# Side-chain replacements in a minibinder against a Klebsiella S24 family peptidase

Target, the Klebsiella S24 family peptidase: MNTGGEHEAKVQSRNSASDTFRVDVLDLTVSAGPGIINNEFIEVLRSVEYSESDARQMFNGRKADQIRIINVRGDSMSGTIEPGDLLFVDISVQRFDGDGIYAFLYDETAHVKRLQMMKDKLIVISDNKTYVPWEPIEKDEMNRVFVFGKVIGSMPQTYRKHG

Starting binder: NNIEDLLKIFLRLAKKGDYPTMIMVAMILIVRVKEDPDISEEEKEKLIKLFEKVIEKLQEKVKEEKKQ

Predicted structure:
Amino acid sequence: MNTGGEHEAKVQSRNSASDTFRVDVLDLTVSAGPGIINNEFIEVLRSVEYSESDARQMFNGRKADQIRIINVRGDSMSGTIEPGDLLFVDISVQRFDGDGIYAFLYDETAHVKRLQMMKDKLIVISDNKTYVPWEPIEKDEMNRVFVFGKVIGSMPQTYRKHG
Amino acid sequence: NNIEDLLKIFLRLAKKGDYPTMIMVAMILIVRVKEDPDISEEEKEKLIKLFEKVIEKLQEKVKEEKKQ
């Protein structure tokens, strides 16, 4: 009846069931230019757990299943998001939802850029000033934009070697 | 429609072997299927499970390429 066959490893493994906020990590490549197969991933999909306190502060009440973590390569958002940073993306946002930073697909390539709406044009901005802004995406071309989600935060993942 | 366009994009990415971008497209498809009022709940479940299996296989391919 109560023959649980309790294992020591199971008892000691974790006590984080209700105290944790688990976020899935997606290892996505942001490549420059069509037709190039680019395998610039840092990590394969995994889960990261945050305390409820940290999650509330970082995710502002969003549920865990609304958030994905992605890696960024490329420096077009430098000054705001550096290469190698982890990006926290709200995937419940599937369309332009106000000015902000988005992860999206355009012409079959994944991008992370700042988006702004100007009347009937979507303005695509690289925060790194050495990059030229895209030609505005006209209203009749906006169906070529597929939003993955809105970036709500980022975290540096930099190891510094001192010897 | 949006889902059909994404499926066409998915297939073109498959020809290129761009597995990471295919994962992103599949994740977008899951959300779009959940939101589509014209898809029955039974069909939604089937499609989402299919895309989840596809994502798992693509993740395995990404892992294999990193080991090589």

Nothing was measured in the laboratory; all structures and effects on binding were computed.

## Step 1: L6G and V62L

Introduced into the starting design, the first parent, L6G and V62L impaired predicted binding. Binder Leu6 had packed against target Phe146, which glycine scarcely reached, while the new Leu62 only grazed target Phe41. The binder also shifted. Glycine removes hydrophobic surface and tends to destabilize helices, making it the likelier cause.

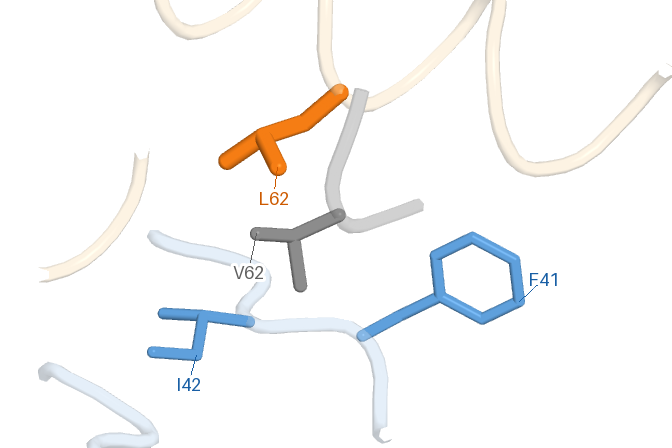
V62L near target Phe41 and Ile42, with the old side chain gray, the new one orange and target residues blue. Throughout, dashed lines are the polar contacts of just the one model drawn; the text follows the consensus of the predictions, so the two can differ.

## Step 2: L6F and R12N

With L6F and R12N present, the modelled hold on the target loosened. Binder Phe6 lost leucine's contact with target Phe146. Asn12, also in the first helix, hydrogen-bonded to target Glu108 but, being neutral, could not reproduce arginine's salt bridge. Either loss could have mattered.

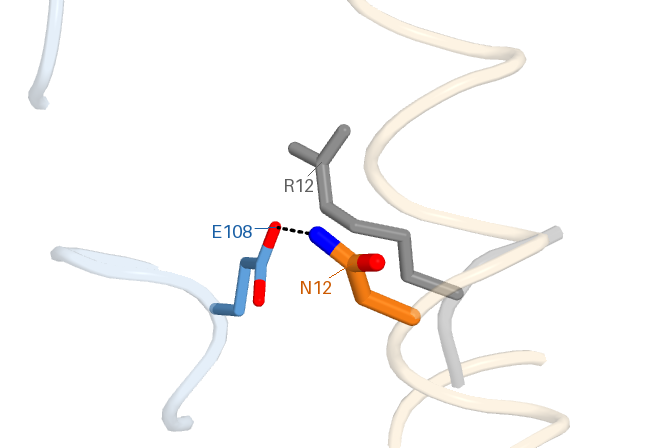
R12N beside target Glu108.

## Step 3: I9L, I28M and K34R

The I9L, I28M and K34R variant was predicted to bind more tightly and became the parent. Binder Leu9 kept target Glu108 and Phe146 but left Leu105. In the second helix, flexible Met28 traded target Phe146 for Gln94 and Val147 while retaining Phe148; position 34 remained without steady contact.

The binder settled differently, bringing its Thr21 and Met24 onto target Leu105 and its Asn1 into a hydrogen bond with the backbone of target Val145. This repacking may explain the gain, which could not be assigned to one replacement.

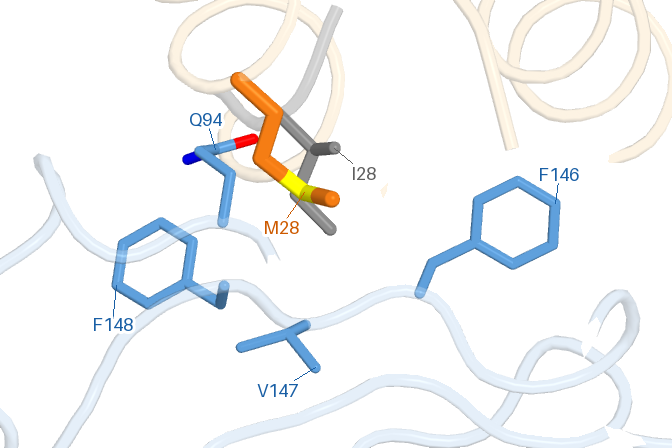
I28M with target Gln94, Phe146, Val147 and Phe148.

## Step 4: P20Q

With P20Q, computed binding came out far weaker than the parent's. Binder Pro20, early in the second helix, had rested on target Ile42; glutamine lay against Phe41 instead, and the binder moved. Proline's rigid ring may have helped position this particular parent.

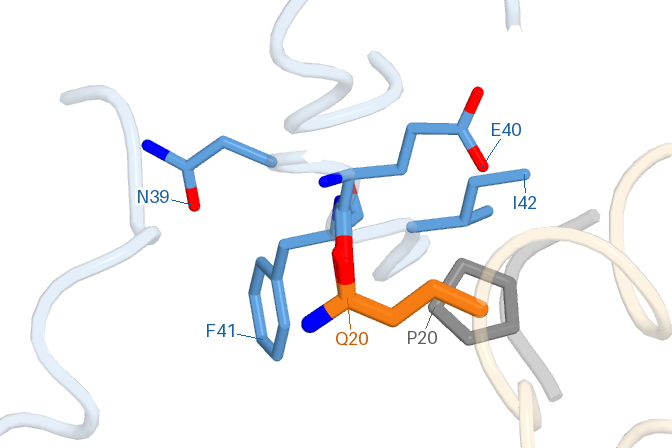
P20Q near target Asn39, Glu40, Phe41 and Ile42.

## Step 5: L13H, V31K and K66M

Carrying L13H, V31K and K66M, the binder was predicted to bind far worse. No reliable placement was found, so new contacts could not be read. In the parent, Leu13 had touched target Glu108, Val31 had packed on target Ile91 and Gln94, and Lys66 had paired with target Glu43. Two greasy side chains had become polar and a salt-bridging charge had vanished, leaving several possible causes.

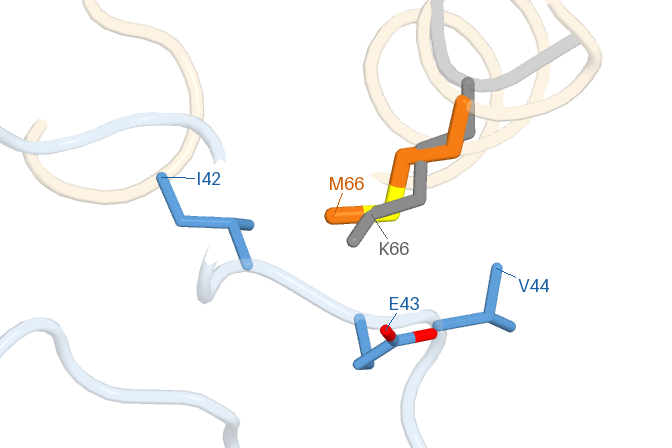
K66M near target Ile42, Glu43 and Val44, with the variant superimposed on the parent's pose.

## Step 6: N1Q, P20Q and K66R

The effect of N1Q, P20Q and K66R was to reduce predicted binding sharply. Binder Gln1 added backbone hydrogen bonds to target Met142 and Asn143, Gln20 bonded to the backbone of target Thr29, and Arg66 paired with target Asp27 instead of Glu43. The binder shifted, and the extra hydrogen bonds did not rescue it. Step 4 made P20Q the chief suspect.

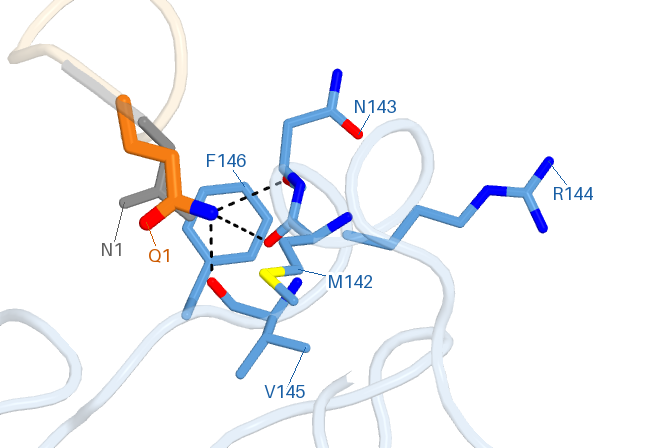
N1Q beside the target stretch from Met142 to Phe146.

## Step 7: N1D and K66D

Placed in the parent, N1D and K66D severely impaired modelled binding. Binder Asp1 lost the hydrogen bond to target Val145 and only brushed Phe146. Asp66, in the third helix, lost the salt bridge to target Glu43 and found no steady partner. Charge repulsion may have contributed.

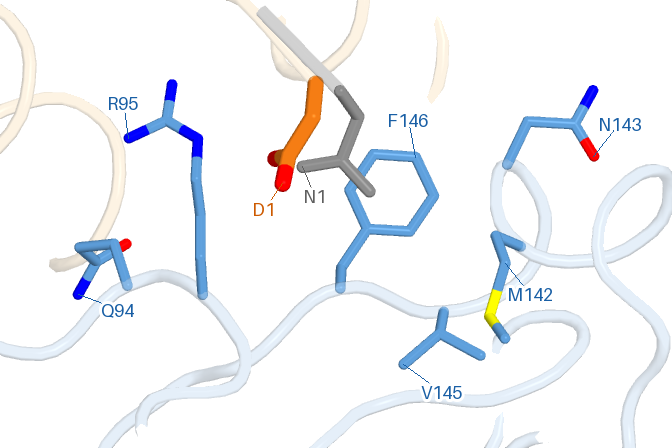
N1D near target Gln94, Arg95, Val145 and Phe146.

## Step 8: L9F, R12V and E52D

Once L9F, R12V and E52D were present, the predicted hold loosened greatly. Binder Phe9 kept leucine's partners, Val12 touched target Glu108 without a salt bridge, and position 52 stayed off the interface. The binder moved, losing second-helix contacts with target Ile91 and Gln94. Both the bulkier ring and the missing charge were plausible causes.

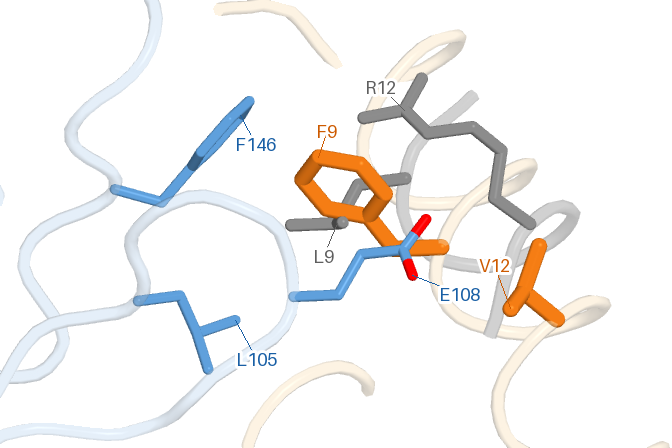
L9F and R12V with target Leu105, Glu108 and Phe146.

## Step 9: V31I and K66R

The V31I and K66R variant was modelled as binding more loosely. Binder Ile31 still met target Ile91 and Gln94, and Arg66 formed salt bridges with target Asp27 and Glu43. However, binder Met28 lost its packing on target Gln94, and Arg32 its hydrogen bond to that residue. Isoleucine's extra carbon may have crowded these neighbors.

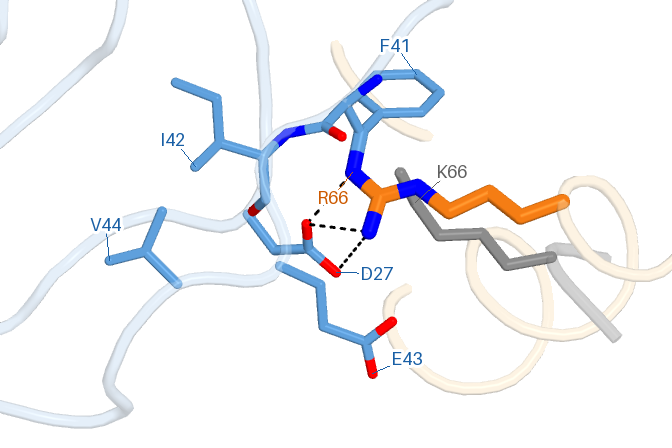
K66R near target Asp27 and Glu43.

## Step 10: N2S

With N2S, predicted binding came out about equal to the parent's, and the parent was kept. Neither side chain at this position in the binder's opening loop made steady target contact, consistent with tolerance of a small polar exchange.

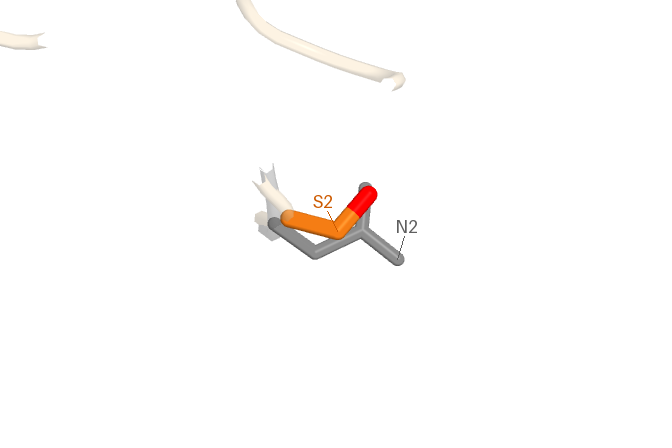
N2S, with no target residue close enough to be drawn.

## Step 11: K66R

Carrying K66R alone, the binder was expected to bind much like the parent, which stayed in place. Arginine touched target Glu43 without lysine's salt bridge, suggesting that this pairing was dispensable. The result also pointed toward V31I as the liability in step 9.

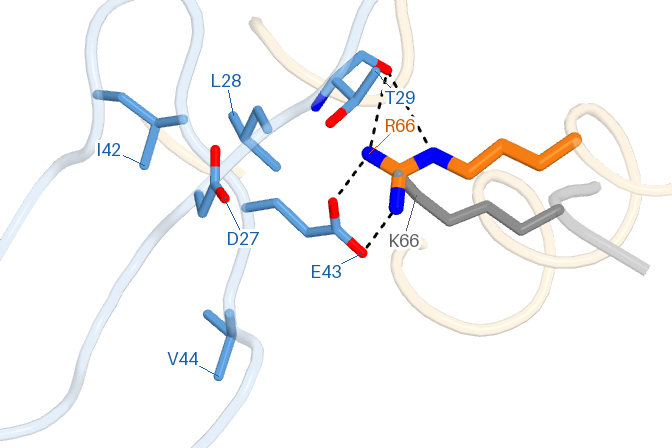
K66R with target Asp27, Ile42 and Glu43.

## Step 12: M27I

What M27I did to predicted binding was improve it, giving a new parent. In the binder's second helix, Met27 had packed on target Leu26; isoleucine kept that contact and added Phe148. Its branched, less flexible side chain apparently suited this hydrophobic patch, even though binder Asn1 lost its hydrogen bond to target Val145.

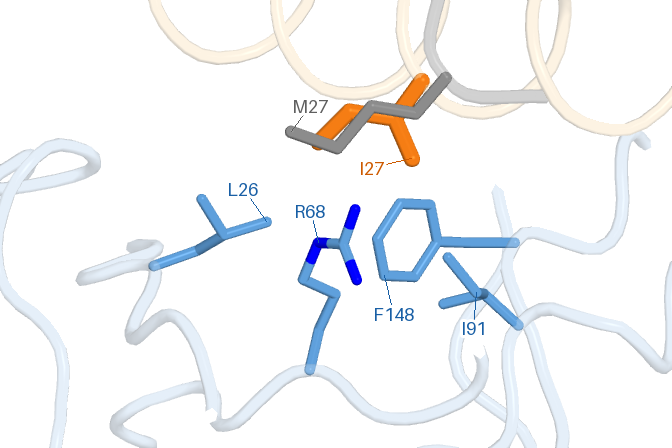
M27I among target Leu26, Arg68, Ile91 and Phe148.

## Step 13: M24K

Introduced into this parent, M24K greatly impaired computed binding. Binder Met24 had nestled among target Leu28, Leu105, Ala110 and Phe148. Lysine retained only Leu28, and the binder shifted. Although similar in length to methionine, lysine ends in a charge, which is costly to bury and was probably excluded from this nonpolar site.

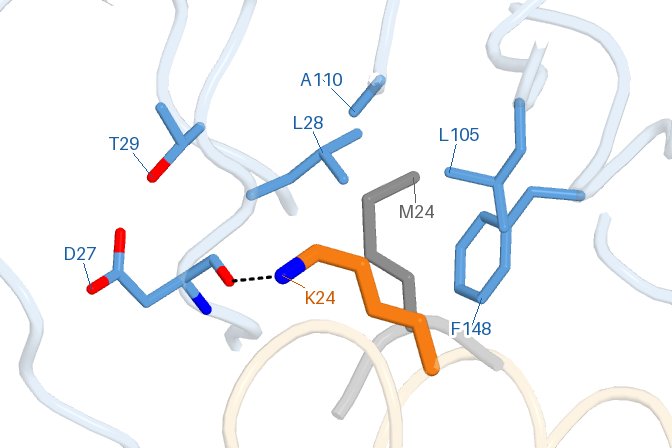
M24K with target Leu28, Leu105, Ala110 and Phe148.

## Step 14: L13D

With L13D present, the expected hold loosened considerably. Leu13, in the binder's first helix, had packed against target Glu108, whereas aspartate made no steady contact. It offered less nonpolar surface, brought like charges near each other and is a poorer helix former; any of these could have contributed.

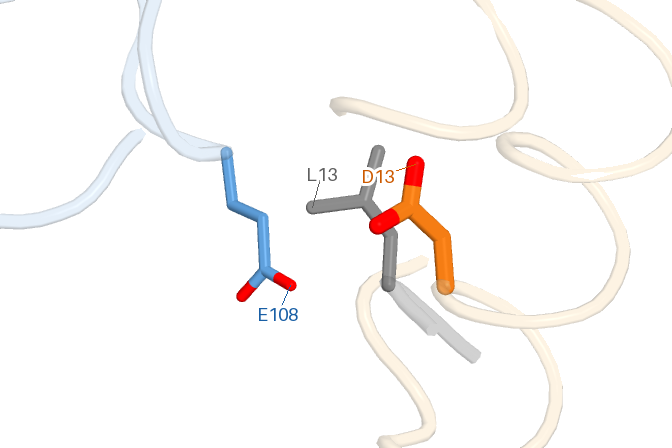
L13D near target Glu108.

## Step 15: N1D and V62W

The N1D and V62W variant was predicted to bind far more loosely. Binder Asp1 stayed against target Phe146 but lost the hydrogen bond that Asn1 made in this parent to the backbone of target Asn143. Unlike asparagine, aspartate has no side-chain hydrogen-bond donor. Bulky binder Trp62 lost valine's packing on target Ile42 and merely skimmed Leu28. The two effects could not be separated.

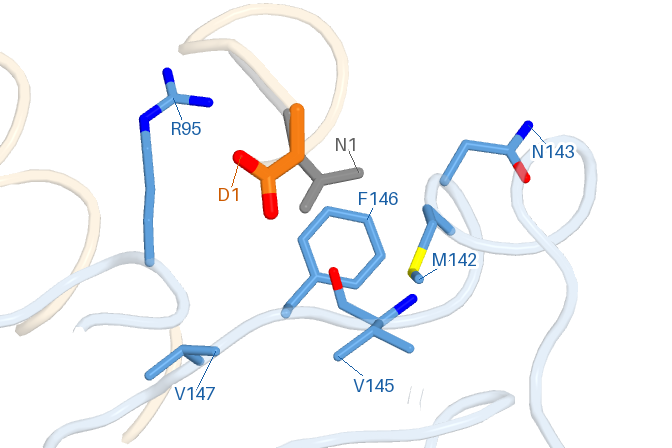
N1D near target Asn143, Val145 and Phe146.

## Step 16: E35Q and K66R

With E35Q and K66R, modelled binding came out stronger, and both were carried forward. Binder Glu35 had lacked steady contact, but glutamine, whose amide can donate a hydrogen bond, engaged the backbone of target Ser92. Where Lys66 had touched target Asn39 and Glu40, arginine kept Asn39 and formed a salt bridge with Asp27. Binder Asn1 also regained its bond to target Val145. The neutral result for K66R in step 11 hinted that E35Q mattered, although that parent had been different.

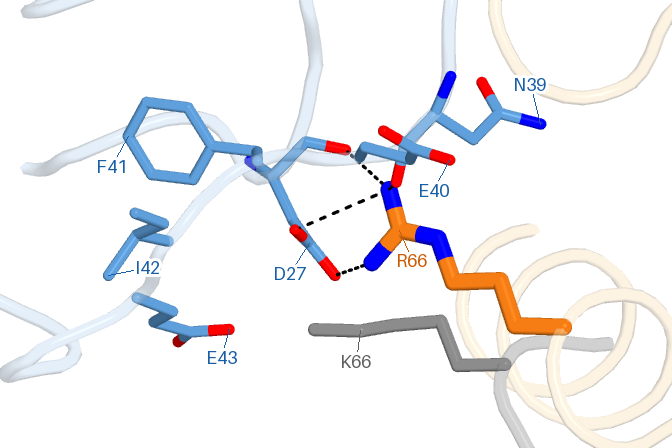
K66R with target Asp27, Asn39 and Glu40.

## Step 17: P20Q and T21N

Carrying P20Q and T21N, the binder was predicted to bind about as well as the parent, and neither was adopted. Binder Pro20 now only grazed the target; glutamine packed on target Leu28, Thr29 and Phe41 and bonded to the Thr29 backbone. Binder Asn21 kept threonine's contact with target Leu105 and added a hydrogen bond to the Glu108 backbone. Either T21N compensated for the penalty seen in step 4, or proline mattered less in this parent.

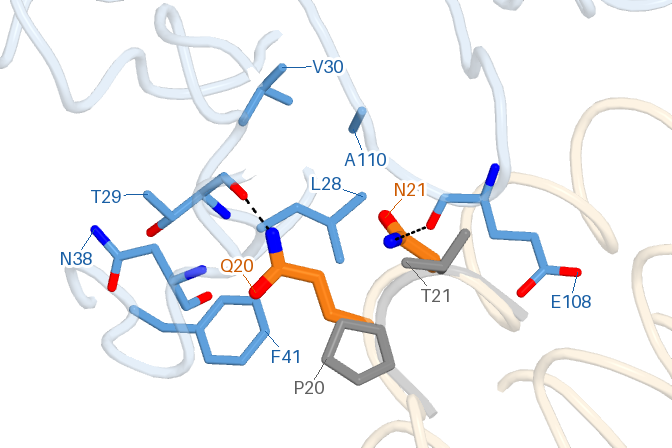
P20Q and T21N with target Leu28, Thr29, Phe41 and Glu108.

## Step 18: L9A and V31H

The effect of L9A and V31H was a large reduction in computed binding. Binder Ala9 lost target Phe146 and hardly reached Glu108, while the larger, more polar His31 still met target Ile91 and Gln94. Binder Asn1 lost its contacts with target Val145 and Phe146, and Met28 left target Gln94. A gap at position 9, crowding at 31, or both could account for this.

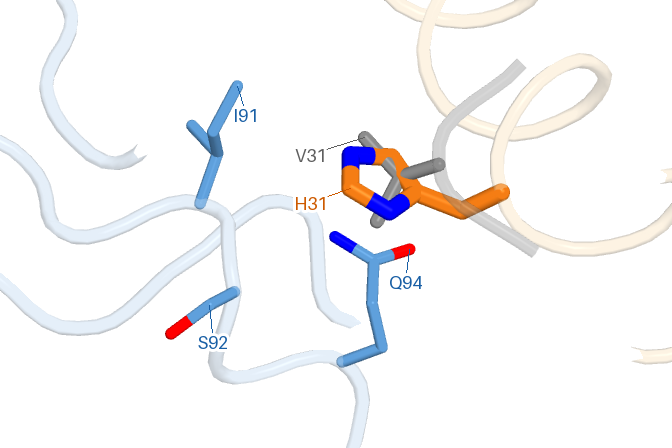
V31H beside target Ile91, Ser92 and Gln94.

## Step 19: V62L

Placed in the parent, V62L left predicted binding essentially unchanged and was not retained. Neither valine nor leucine at this third-helix position touched the target steadily. This tolerance supported L6G as the cause of the loss in step 1, though the parents differed.

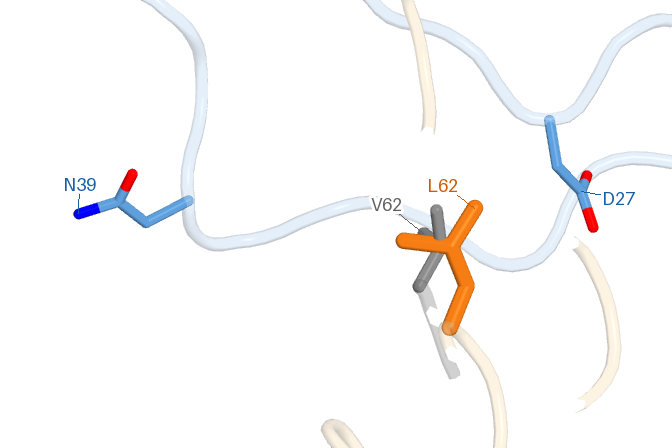
V62L with target Asp27 and Asn39.

## The final design

The best design came from step 16 and carried I9L, M27I, I28M, K34R, E35Q and K66R. It was predicted to bind far better than the starting design, with a confidently modelled interface.

Final binder: NNIEDLLKLFLRLAKKGDYPTMIMVAIMLIVRVRQDPDISEEEKEKLIKLFEKVIEKLQEKVKEERKQ

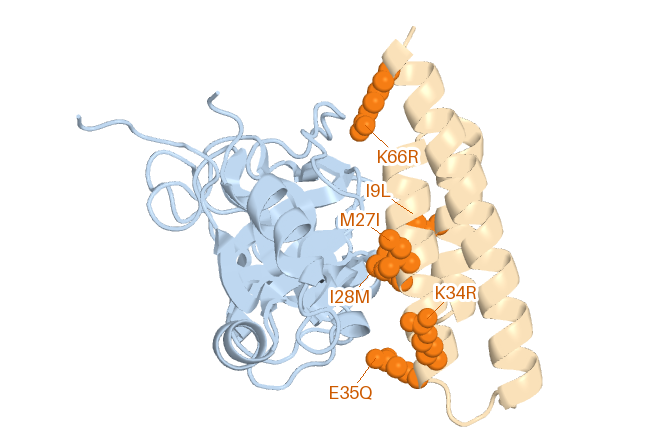
The final complex, with the target pale blue, the binder pale orange and side chains that differ from the start as orange spheres.

## What the target wants from a binder

The predictions favored hydrophobic coverage of target Leu26, Leu28, Leu105, Ala110, Phe146 and Phe148. Binder Met24, Ile27 and Met28 supplied it from the second helix, with single replacements directly supporting methionine over lysine at 24 and isoleucine over methionine at 27. Binder Leu6 and Leu9 covered target Phe146, and compact Val31 fitted against target Ile91 and Gln94. Variants with larger or much smaller residues at 6 and 9, or larger ones at 31, fared worse, though always alongside other replacements.

Around this core, the models favored complementary polar groups. Binder Arg12 and Lys16 paired with target Glu108, with nonpolar Leu13 packed alongside. Binder Asn1, Arg32 and Gln35 hydrogen-bonded to the target backbone at Val145, Gln94 and Ser92, respectively, and Arg66 paired with target Asp27.

The predictions argued most clearly against a positive charge at binder position 24 and an acid at 13. Less directly, they disfavored aspartate at 1 or 66 and loss of the charge at 12. Replacing Pro20 was risky and depended on context, whereas conservative replacements at 2 and 62 were tolerated.